# Shaping a minibinder against the histidine utilization repressor

The surface that this minibinder covered on the histidine utilization repressor of Burkholderiales was built from two short helical segments and the loops around them. One segment offered mostly polar and charged side chains, while the other presented alanine, tyrosine, leucine and glutamine. The 79-residue binder lay across this surface using its first two helices.

Target sequence: MPTRVAPPDPAYLTVQRWLREGITQGRWRVGDRLPSEAELVAQFGLSRMTVNRALTELHAQGLVRRVKGSGSFVAPLERLAATLQVRDVHEQIAERGHVHQAQVLALDRQTPPPAVAAALQLRKGGTAFYSQLLHLDNGVPLQVESRWVHPARAPQYLKQDFGQVTPTAYLLQVAPLVGAEVQIEAALAQPHEARLLGLSDAQPCLVVQRLTHSHEGPVSWVRLVHPGDRYVLQGKVTT

Starting binder: SEFEELIEQLMRYGRMYLRLVRRRQSARLARFLKNFMLNGLKYVRKYGGGGSPKYREMKREWKRDIRYLNRVLRRARRR

In silico complex, binder last:
């Protein structure tokens, strides 16, 4: 694609493009302070009104968070990812015309790690329901699901047959989703996860961590581990 | 818009599990799916989504599906 020879852009778009490219290329990370209005005026030689317009539009687009008296910051990654859906692996397998299977490896009450307990807003020392499943696509391991569930939100969780119905489908039945926070990263599987997936310790994985909420509060925290060569995260982002 | 996304998700899961019920004729799956549909309708209405066009579409589709699921459940009891 040619990247040159275009009509001159309006001045505020030049500022927006520079800022957007810097965010995309990692010059500024989530939460980082962006250059001030005065700094942008000096850098681009543009009026304060033009720079302000650029920042205001980036704020409306969810890329910039403006804090009165403190400046402009890169908006949380969480808002940029909110338009990207992480589909249930069962749904994805079924769309391929493949056979989904689930093996239940654990289903009991345990004490969660402190970060998970905080995310679920459990009382100090509280326990939660835990499940671990291996999901297979035509018999080939595709995902390890490790899930913590708030006991008050799904009190019958431990009585379910998750070989027949996925935890996601069950939770959607009893505590329908009104919001989710999703983190996606490339990482190595934990040794136990690697063995379940048939991987060497060095093989990269796509790891999804998701916290879901109902109207009553946090419902579940899940870690989803996929071999990098067997899974593709897809989505359409419209703005 | 929260309800629109929730309703779309509910309908996708409903259709997916309905295909499984039709293929396997499992009373356990049929009972799960019936409860899934009834709870989904109740939840969306309880929290203010009951007036939306998407809700009406889901309700119409699921009324037919629940009649089918009831038939599956009745046949399984008589076996």
């Amino acid at each position: 694609m040619p990247t040159r020879v275009a009509p001159p852009d309006p001045a505020y778009l030049t500022v927006q493009r520079w800022l957007r490219e810097g965010i995309t290329q990692g010059r500024w990370r989530v939460g980082d302070r962006l250059p001030s209005e005065a700094e942008l005026v000096a850098q681009f030689g543009l009026s304060r009104m033009t720079v302000n317009r650029a920042l205001t539009e980036l704020h409306a687009q969810g890329l910039v968070r403006r804090v009165k008296g403190s400046g402009s910051f890169v908006a949380p990654l969480e808002r940029l990812a909110a338009t990207l859906q992480v589909r249930d692996v069962h749904e994805q397998i079924a769309e391929r015309g493949h056979v989904h299977q689930a093996q239940v490896l654990a289903l009991d009450r345990q004490t969660p790690p402190p970060a998970v307990a905080a995310a679920l807003q459990l009382r100090k020392g509280g326990t939660a329901f835990y499940s671990q499943l291996l999901h297979l696509d035509n018999g080939v391991p595709l995902q390890v699901e490790s899930r913590w569930v708030h006991p008050a939100r799904a009190p019958q969780y431990l009585k379910q047959d998750f070989g027949q119905v996925t935890p996601t489908a069950y939770l959607l039945q009893v505590a329908p989703l009104v919001g989710a926070e999703v983190q996606i990263e490339a990482a190595l599987a934990q040794p136990h996860e690697a063995r379940l997936l048939g991987l060497s310790d060095a093989q990269p994985c796509l790891v999804v961590q998701r916290l879901t909420h109902s109207h009553e509060g946090p419902v579940s925290w899940v870690r989803l581990v996929h071999p990098g060569d067997r899974y593709v995260l897809q989505g359409k982002v419209t703005t | 818009s929260e309800f629109e996304e929730l309703i779309e998700q509910l309908m996708r899961y409903g259709r997916m599990y309905l295909r499984l019920v039709r293929r396997r004729q499992s009373a356990r799956l049929a009972r799960f799916l019936k409860n899934f549909m009834l709870n989904g309708l109740k939840y969306v209405r309880k929290y203010g989504g009951g007036g939306s066009p998407k809700y009406r579409e889901m309700k119409r589709e699921w009324k037919r599906d629940i009649r089918y699921l009831n038939r599956v459940l009745r046949r399984a009891r008589r076996r």

All structures and binding effects described here were computed, and experiments would be needed to confirm them. At each step, a variant was made from the best design so far, called the reference, and compared with it.

## The middle of helix 1

In the first step, L10V seemed highly unfavorable to predicted binding. The binder's L10 had rested against target L172, but with valine there the model could not place the binder reliably. Valine is shorter and less suited to helices than leucine, and either property may have mattered.

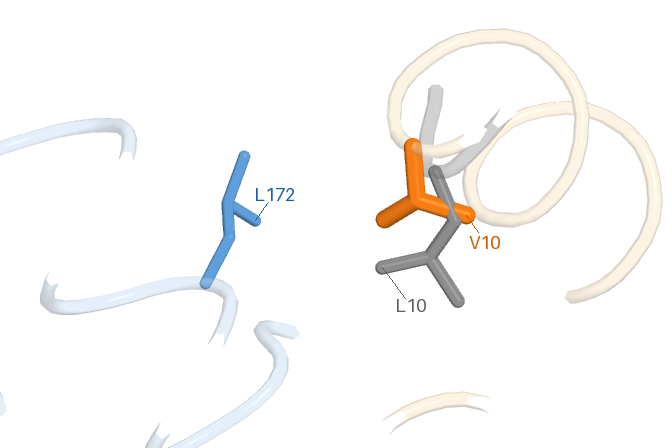
L10V beside target L172, with the old side chain in gray, the new one in orange and target residues in blue. Throughout, dashed lines are the polar contacts of just the one model drawn; the text counts only contacts that most of the models share.

Y13L was predicted to reduce affinity sharply compared with the reference, still the starting design. The binder's Y13 had hydrogen-bonded to target D88 and lain against D88, T168, A169 and L172. The variant had no dependable binding arrangement. Leucine cannot donate a side-chain hydrogen bond, so it may have left the aspartate without a partner.

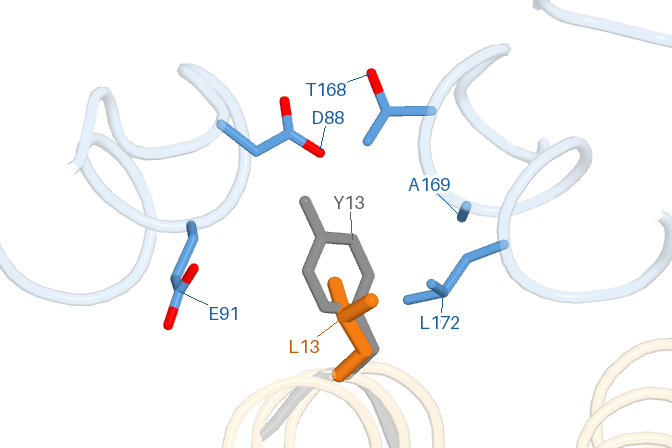
Y13L in an overlay of the two designs, with target D88, E91, T168, A169 and L172.

Relative to the same reference, Y13E made a poorer binder in the model. Glutamate formed a hydrogen bond to target H90 and touched L172, but the bond to D88 disappeared. Its negative charge also sat near the target's D88 and E91, where repulsion probably outweighed the new contact.

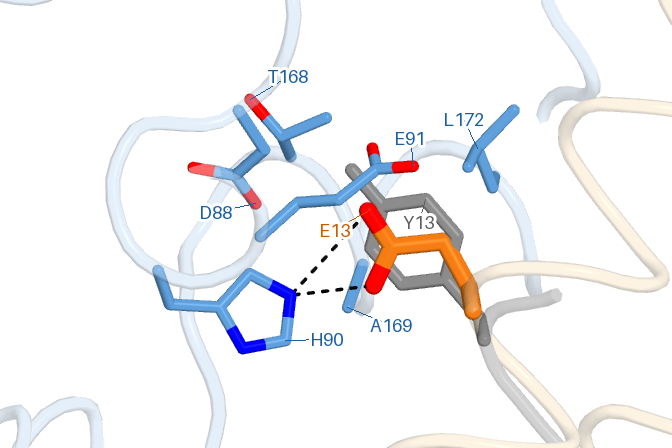
Y13E among target D88, H90, E91, T168, A169 and L172.

L10Y appeared to enhance computed affinity and became the reference. Tyrosine kept the contact with target L172 and also reached P176, suggesting that this site rewarded a longer reach than leucine or valine offered. Elsewhere, the binder's Y17 gained a hydrogen bond to target H90, while a few contacts lapsed, including the bond from binder Y43 to the backbone of target P176.

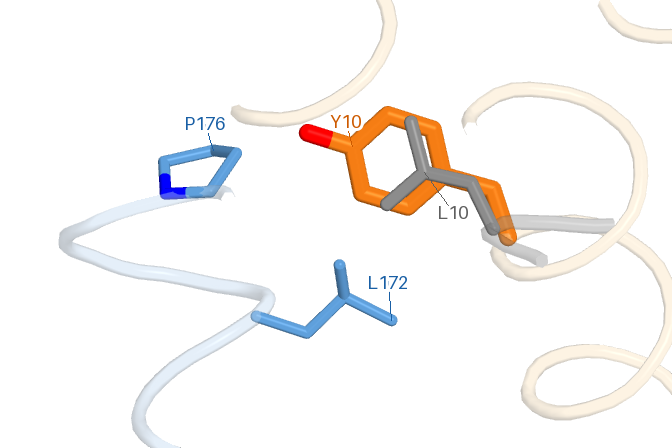
L10Y with target L172 and P176.

## Helix 2 and its neighbors on helix 1

Placed in the new reference, F32I looked strongly unfavorable to modelled binding. The ring of binder F32 had nestled among target V165, A169, Y170 and Q173, and without it no convincing complex emerged. Isoleucine is also hydrophobic, but its branched shape probably could not fill the space of a flat ring.

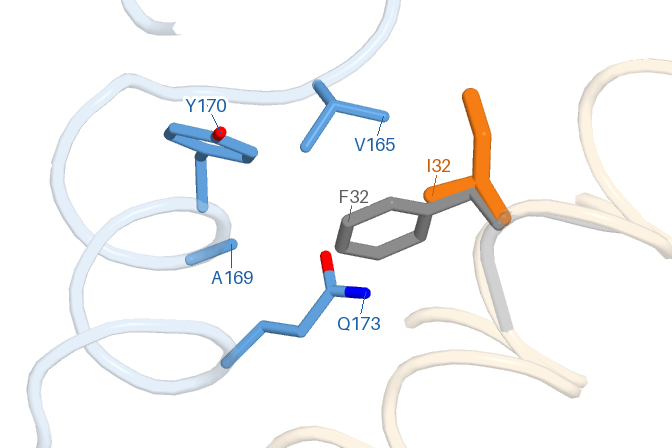
F32I in an overlay of the two designs, with target V165, A169, Y170 and Q173.

R19Q was predicted to preserve affinity and was not carried forward. The binder's R19 had only grazed target A94, and glutamine made no lasting contact, so there seemed to be little to lose.

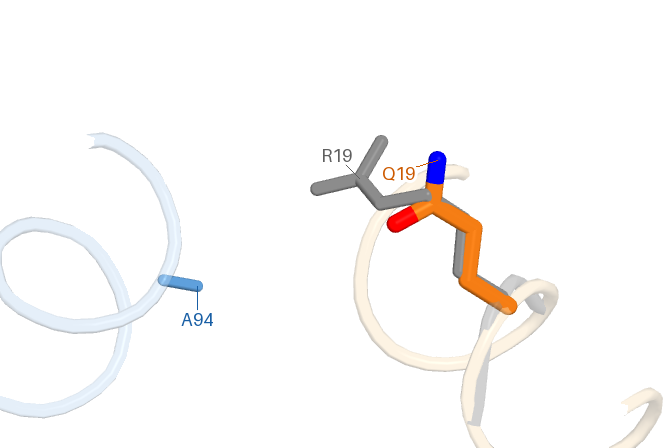
R19Q near target A94.

F32H gave a much poorer predicted binder than the reference. The binder adopted another position, with histidine touching target Q183 and hydrogen-bonding to the backbone of I184. Histidine is aromatic but smaller and more polar than phenylalanine, which suggested that a ring alone was not enough for the original site.

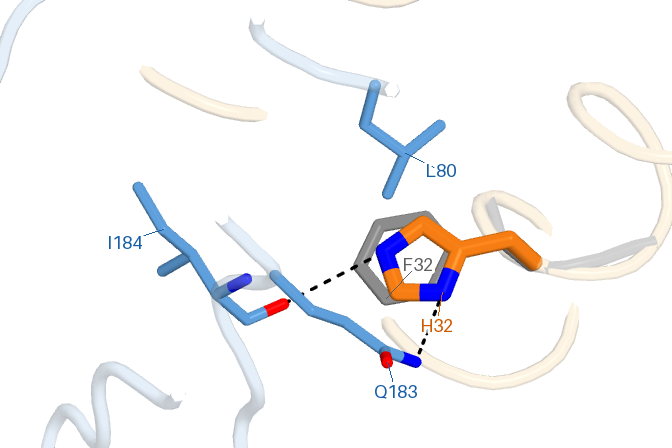
F32H in an overlay of the two designs, with target L80, Q183 and I184.

Together, Y13Q and F36L seemed to enhance predicted affinity, and the double mutant became the reference. The binder's Q13 retained the hydrogen bond to target D88 and the contact with L172, although it covered less surface than tyrosine. Binder L36 met target L172 and Q173 as phenylalanine had. The binder's Y43 regained its bond to the target P176 backbone, while binder Y17 lost its bond to target H90.

Neither mutation was tested alone, so the credit could not be divided. Still, glutamine shares with tyrosine something that leucine and glutamate lack: it is a neutral hydrogen-bond donor, well suited to a nearby carboxylate.

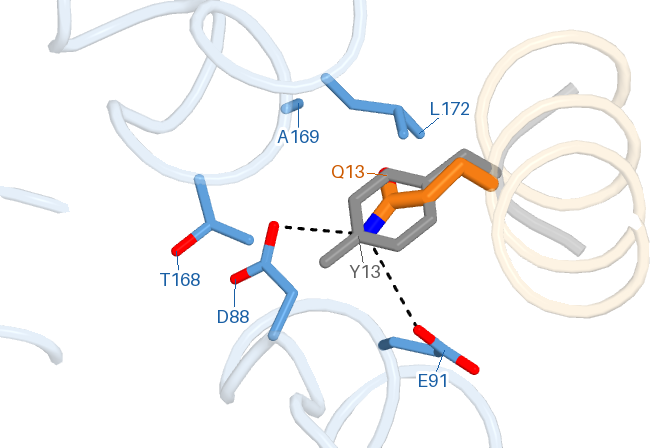
Y13Q with target D88, E91, T168, A169 and L172.

F32K appeared highly unfavorable to computed binding and left the binder's placement uncertain. It put a flexible, charged side chain where a ring had contacted target V165, A169, Y170 and Q173. As with isoleucine and histidine, the likely problem was the loss of a broad, nonpolar face.

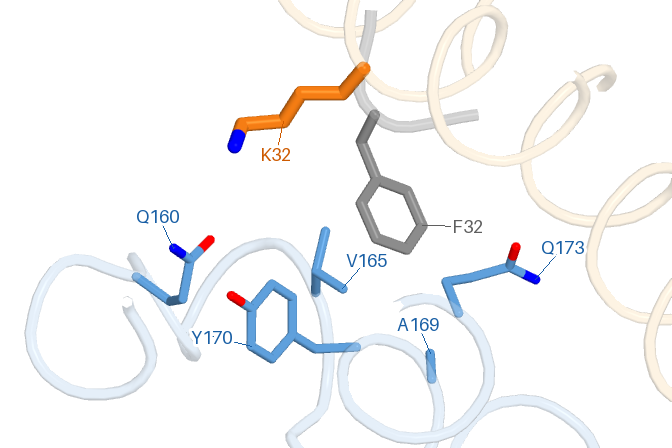
F32K with target Q160, V165, A169, Y170 and Q173.

Compared with the reference, R24K was expected to leave affinity about the same, and it was set aside. The binder's R24 had only brushed target Q164. Lysine kept the positive charge and made no persistent contact, consistent with a minor role at the rim.

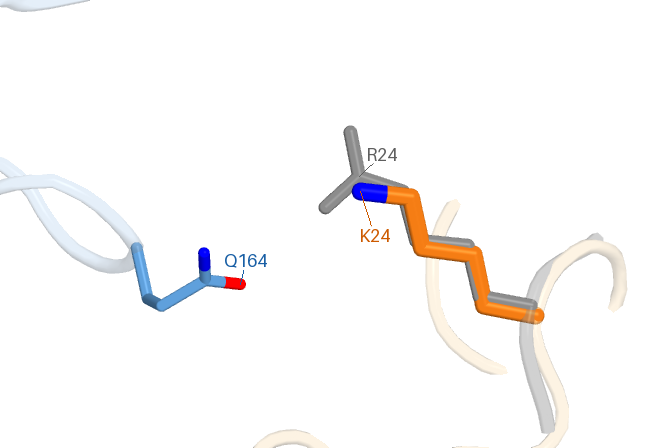
R24K near target Q164.

## Along the face of helix 1

Relative to the reference, L6A made a far poorer binder in the prediction. The binder's L6 had leaned on target P176, which alanine no longer reached. Binder L36 also lost contact with target L172, and a new hydrogen bond from binder Y10 to the L172 backbone apparently did not compensate. Shortening one side chain seemed to loosen a whole nonpolar cluster.

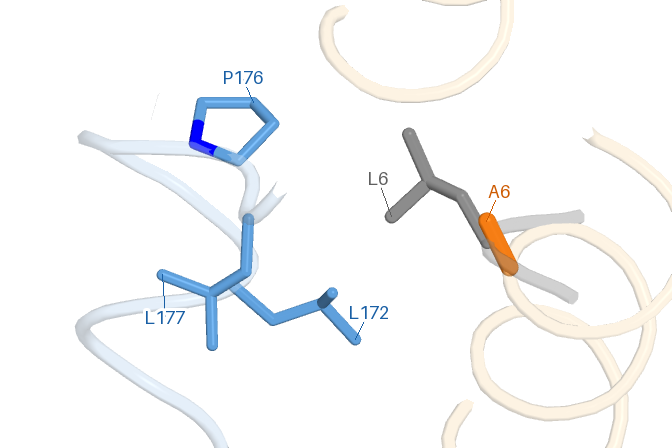
L6A with target L172, P176 and L177.

Y17F seemed to diminish predicted affinity greatly, and no trustworthy docking was found. The binder's Y17 had touched target H90, V165 and A169 and hydrogen-bonded to the backbone of T166. Phenylalanine lacks only the hydroxyl, which pointed to that hydrogen bond as an anchor.

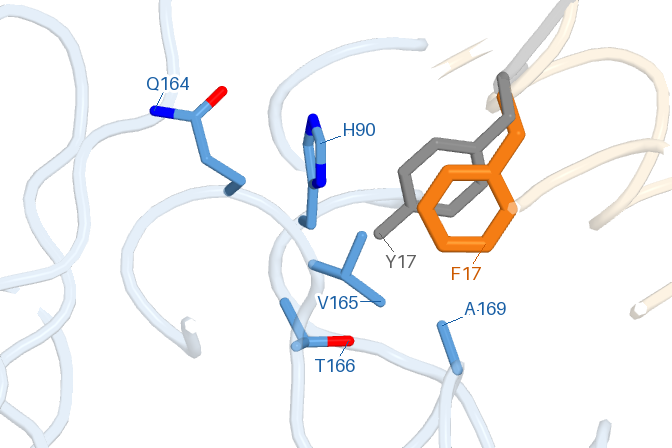
Y17F in an overlay of the two designs, with target H90, Q164, V165, T166 and A169.

In the model, R12E was strongly unfavorable to binding. The binder's R12 had formed a salt bridge with target E91, despite lying near the positive R87. Reversing the charge replaced that bridge with two neighboring acids, a likely source of repulsion. Binder L36 again lost target L172, while binder Y10 gained a bond to that residue's backbone.

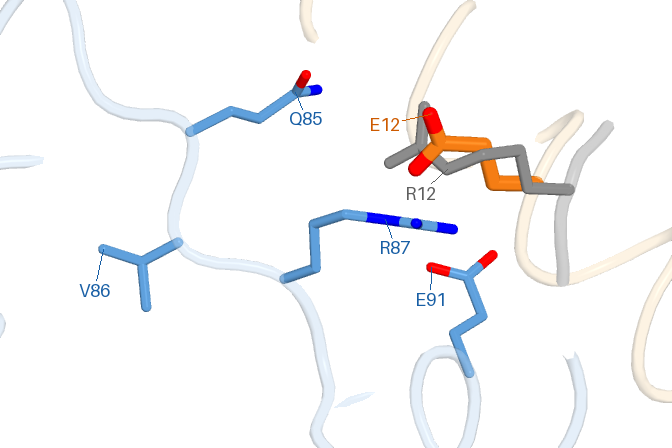
R12E with target Q85, V86, R87 and E91.

M16L was predicted to enhance affinity and was adopted as the reference. Leucine kept methionine's contacts with target H90 and E91 but not with A94. The binder's Q13 now also pressed against target E91 and A169, and binder N35 reached target Q173. A more compact, less flexible side chain may have let the helices settle closer to the target.

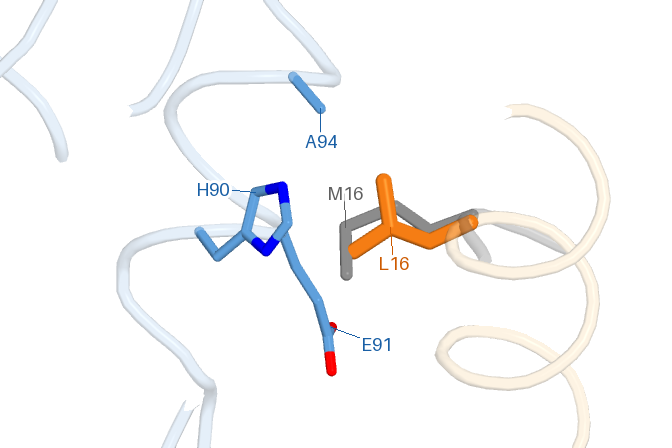
M16L with target H90, E91 and A94.

## Around the target's D161 to L172 stretch

Tried in this updated reference, Y17F made a much poorer predicted binder. Tyrosine's contacts with target V165, A169 and the T166 backbone gave way to a different arrangement, with phenylalanine against target A186, P204, C205 and G228. A large penalty in two backgrounds strengthened the case for the hydroxyl.

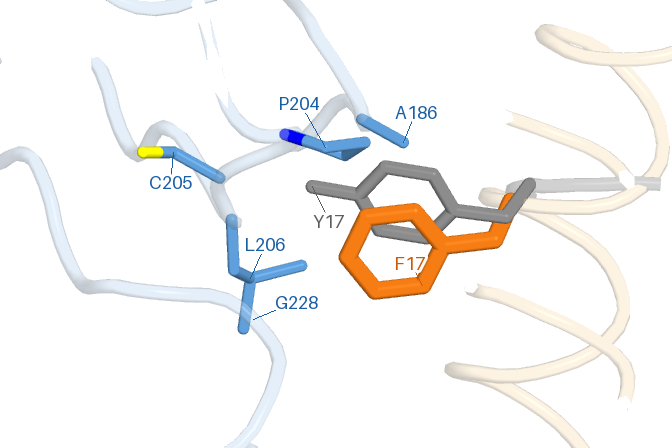
Y17F in an overlay of the two designs, with target A186, P204, C205, L206 and G228.

The pair R19F and R28Y seemed to diminish computed affinity severely, leaving no well-defined complex. The binder's R19 had made only glancing contact with target A94, whereas binder R28 had formed a salt bridge with target D161. Losing that bridge was a plausible cause, but the bulky phenylalanine at position 19 could also have contributed.

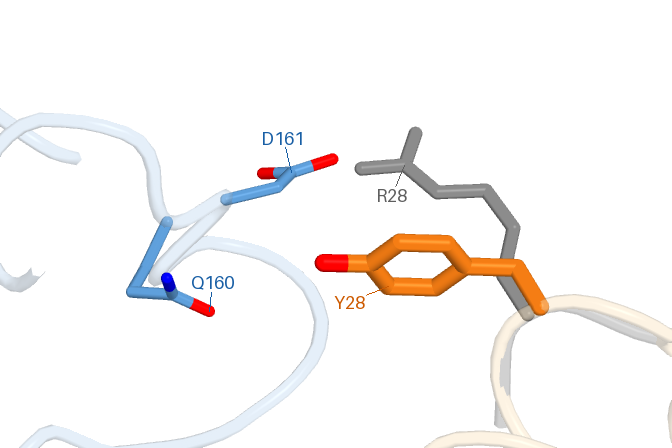
R28Y in an overlay of the two designs, with target Q160 and D161.

Q9L appeared unfavorable to modelled binding. Leucine touched target L172 just as glutamine had, so the local contact did not explain the decline. The binder's Q13 lost its packing against target E91 and A169, hinting at a small shift in helix 1.

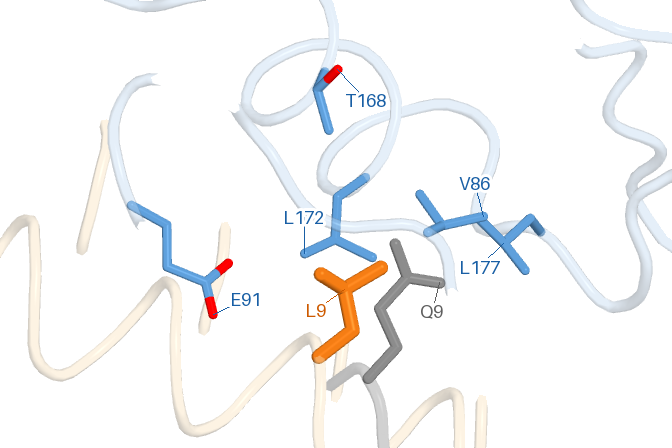
Q9L with target V86, E91, T168, L172 and L177.

Y17M was predicted to reduce affinity greatly compared with the reference. Methionine hardly reached target V165 and made no bond to the T166 backbone. Binder Q13 lost its hydrogen bond and packing with target E91, and binder N35 lost target Q173, although the backbone of binder F32 gained a bond to Q173. Like phenylalanine, methionine lacked the hydroxyl that seemed to secure this site.

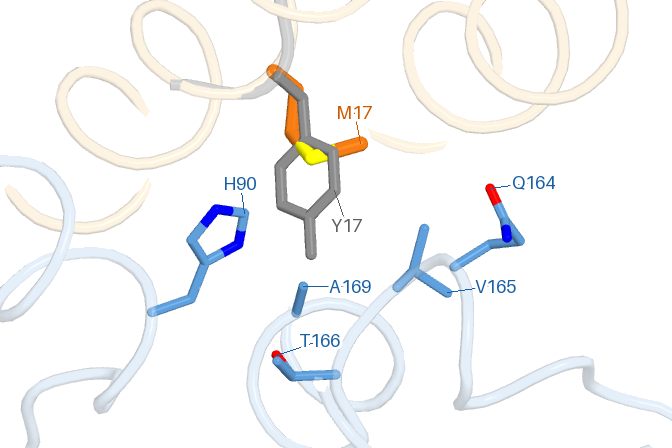
Y17M with target H90, Q164, V165, T166 and A169.

## What this surface asks of a binder

The best design carried L10Y, Y13Q, M16L and F36L. It was predicted to bind far better than the starting design, and its interface was modelled with confidence.

Final binder: SEFEELIEQYMRQGRLYLRLVRRRQSARLARFLKNLMLNGLKYVRKYGGGGSPKYREMKREWKRDIRYLNRVLRRARRR

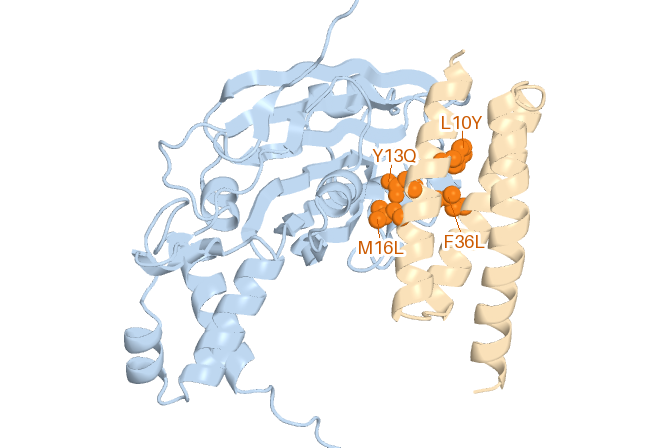
The whole final complex, with the target in pale blue, the binder in pale orange and side chains that differ from the start as orange spheres.

The predictions favored substantial side chains over the target's L172 and P176: leucine at binder position 6 and tyrosine at 10, with leucine accommodated at 36. They also favored two particular rings, binder F32 among target V165, A169, Y170 and Q173, and binder Y17 with its hydroxyl available to the target T166 backbone. Binder F3, Y43 and Y47 covered target H215, but their importance went untested.

Near the target's acidic D88 and E91, the predictions preferred a neutral hydrogen-bond donor at binder position 13 and a positive charge at 12, together with leucine at 16 and glutamine at 9. Binder R28 was probably worth keeping opposite target D161, while positions 19 and 24 tolerated the mild polar substitutions tried.

The changes to avoid, according to the models, were shrinking binder positions 6 or 10, replacing F32 or Y17, putting leucine at 9 or 13, and bringing negative charge up to the target's D88 and E91.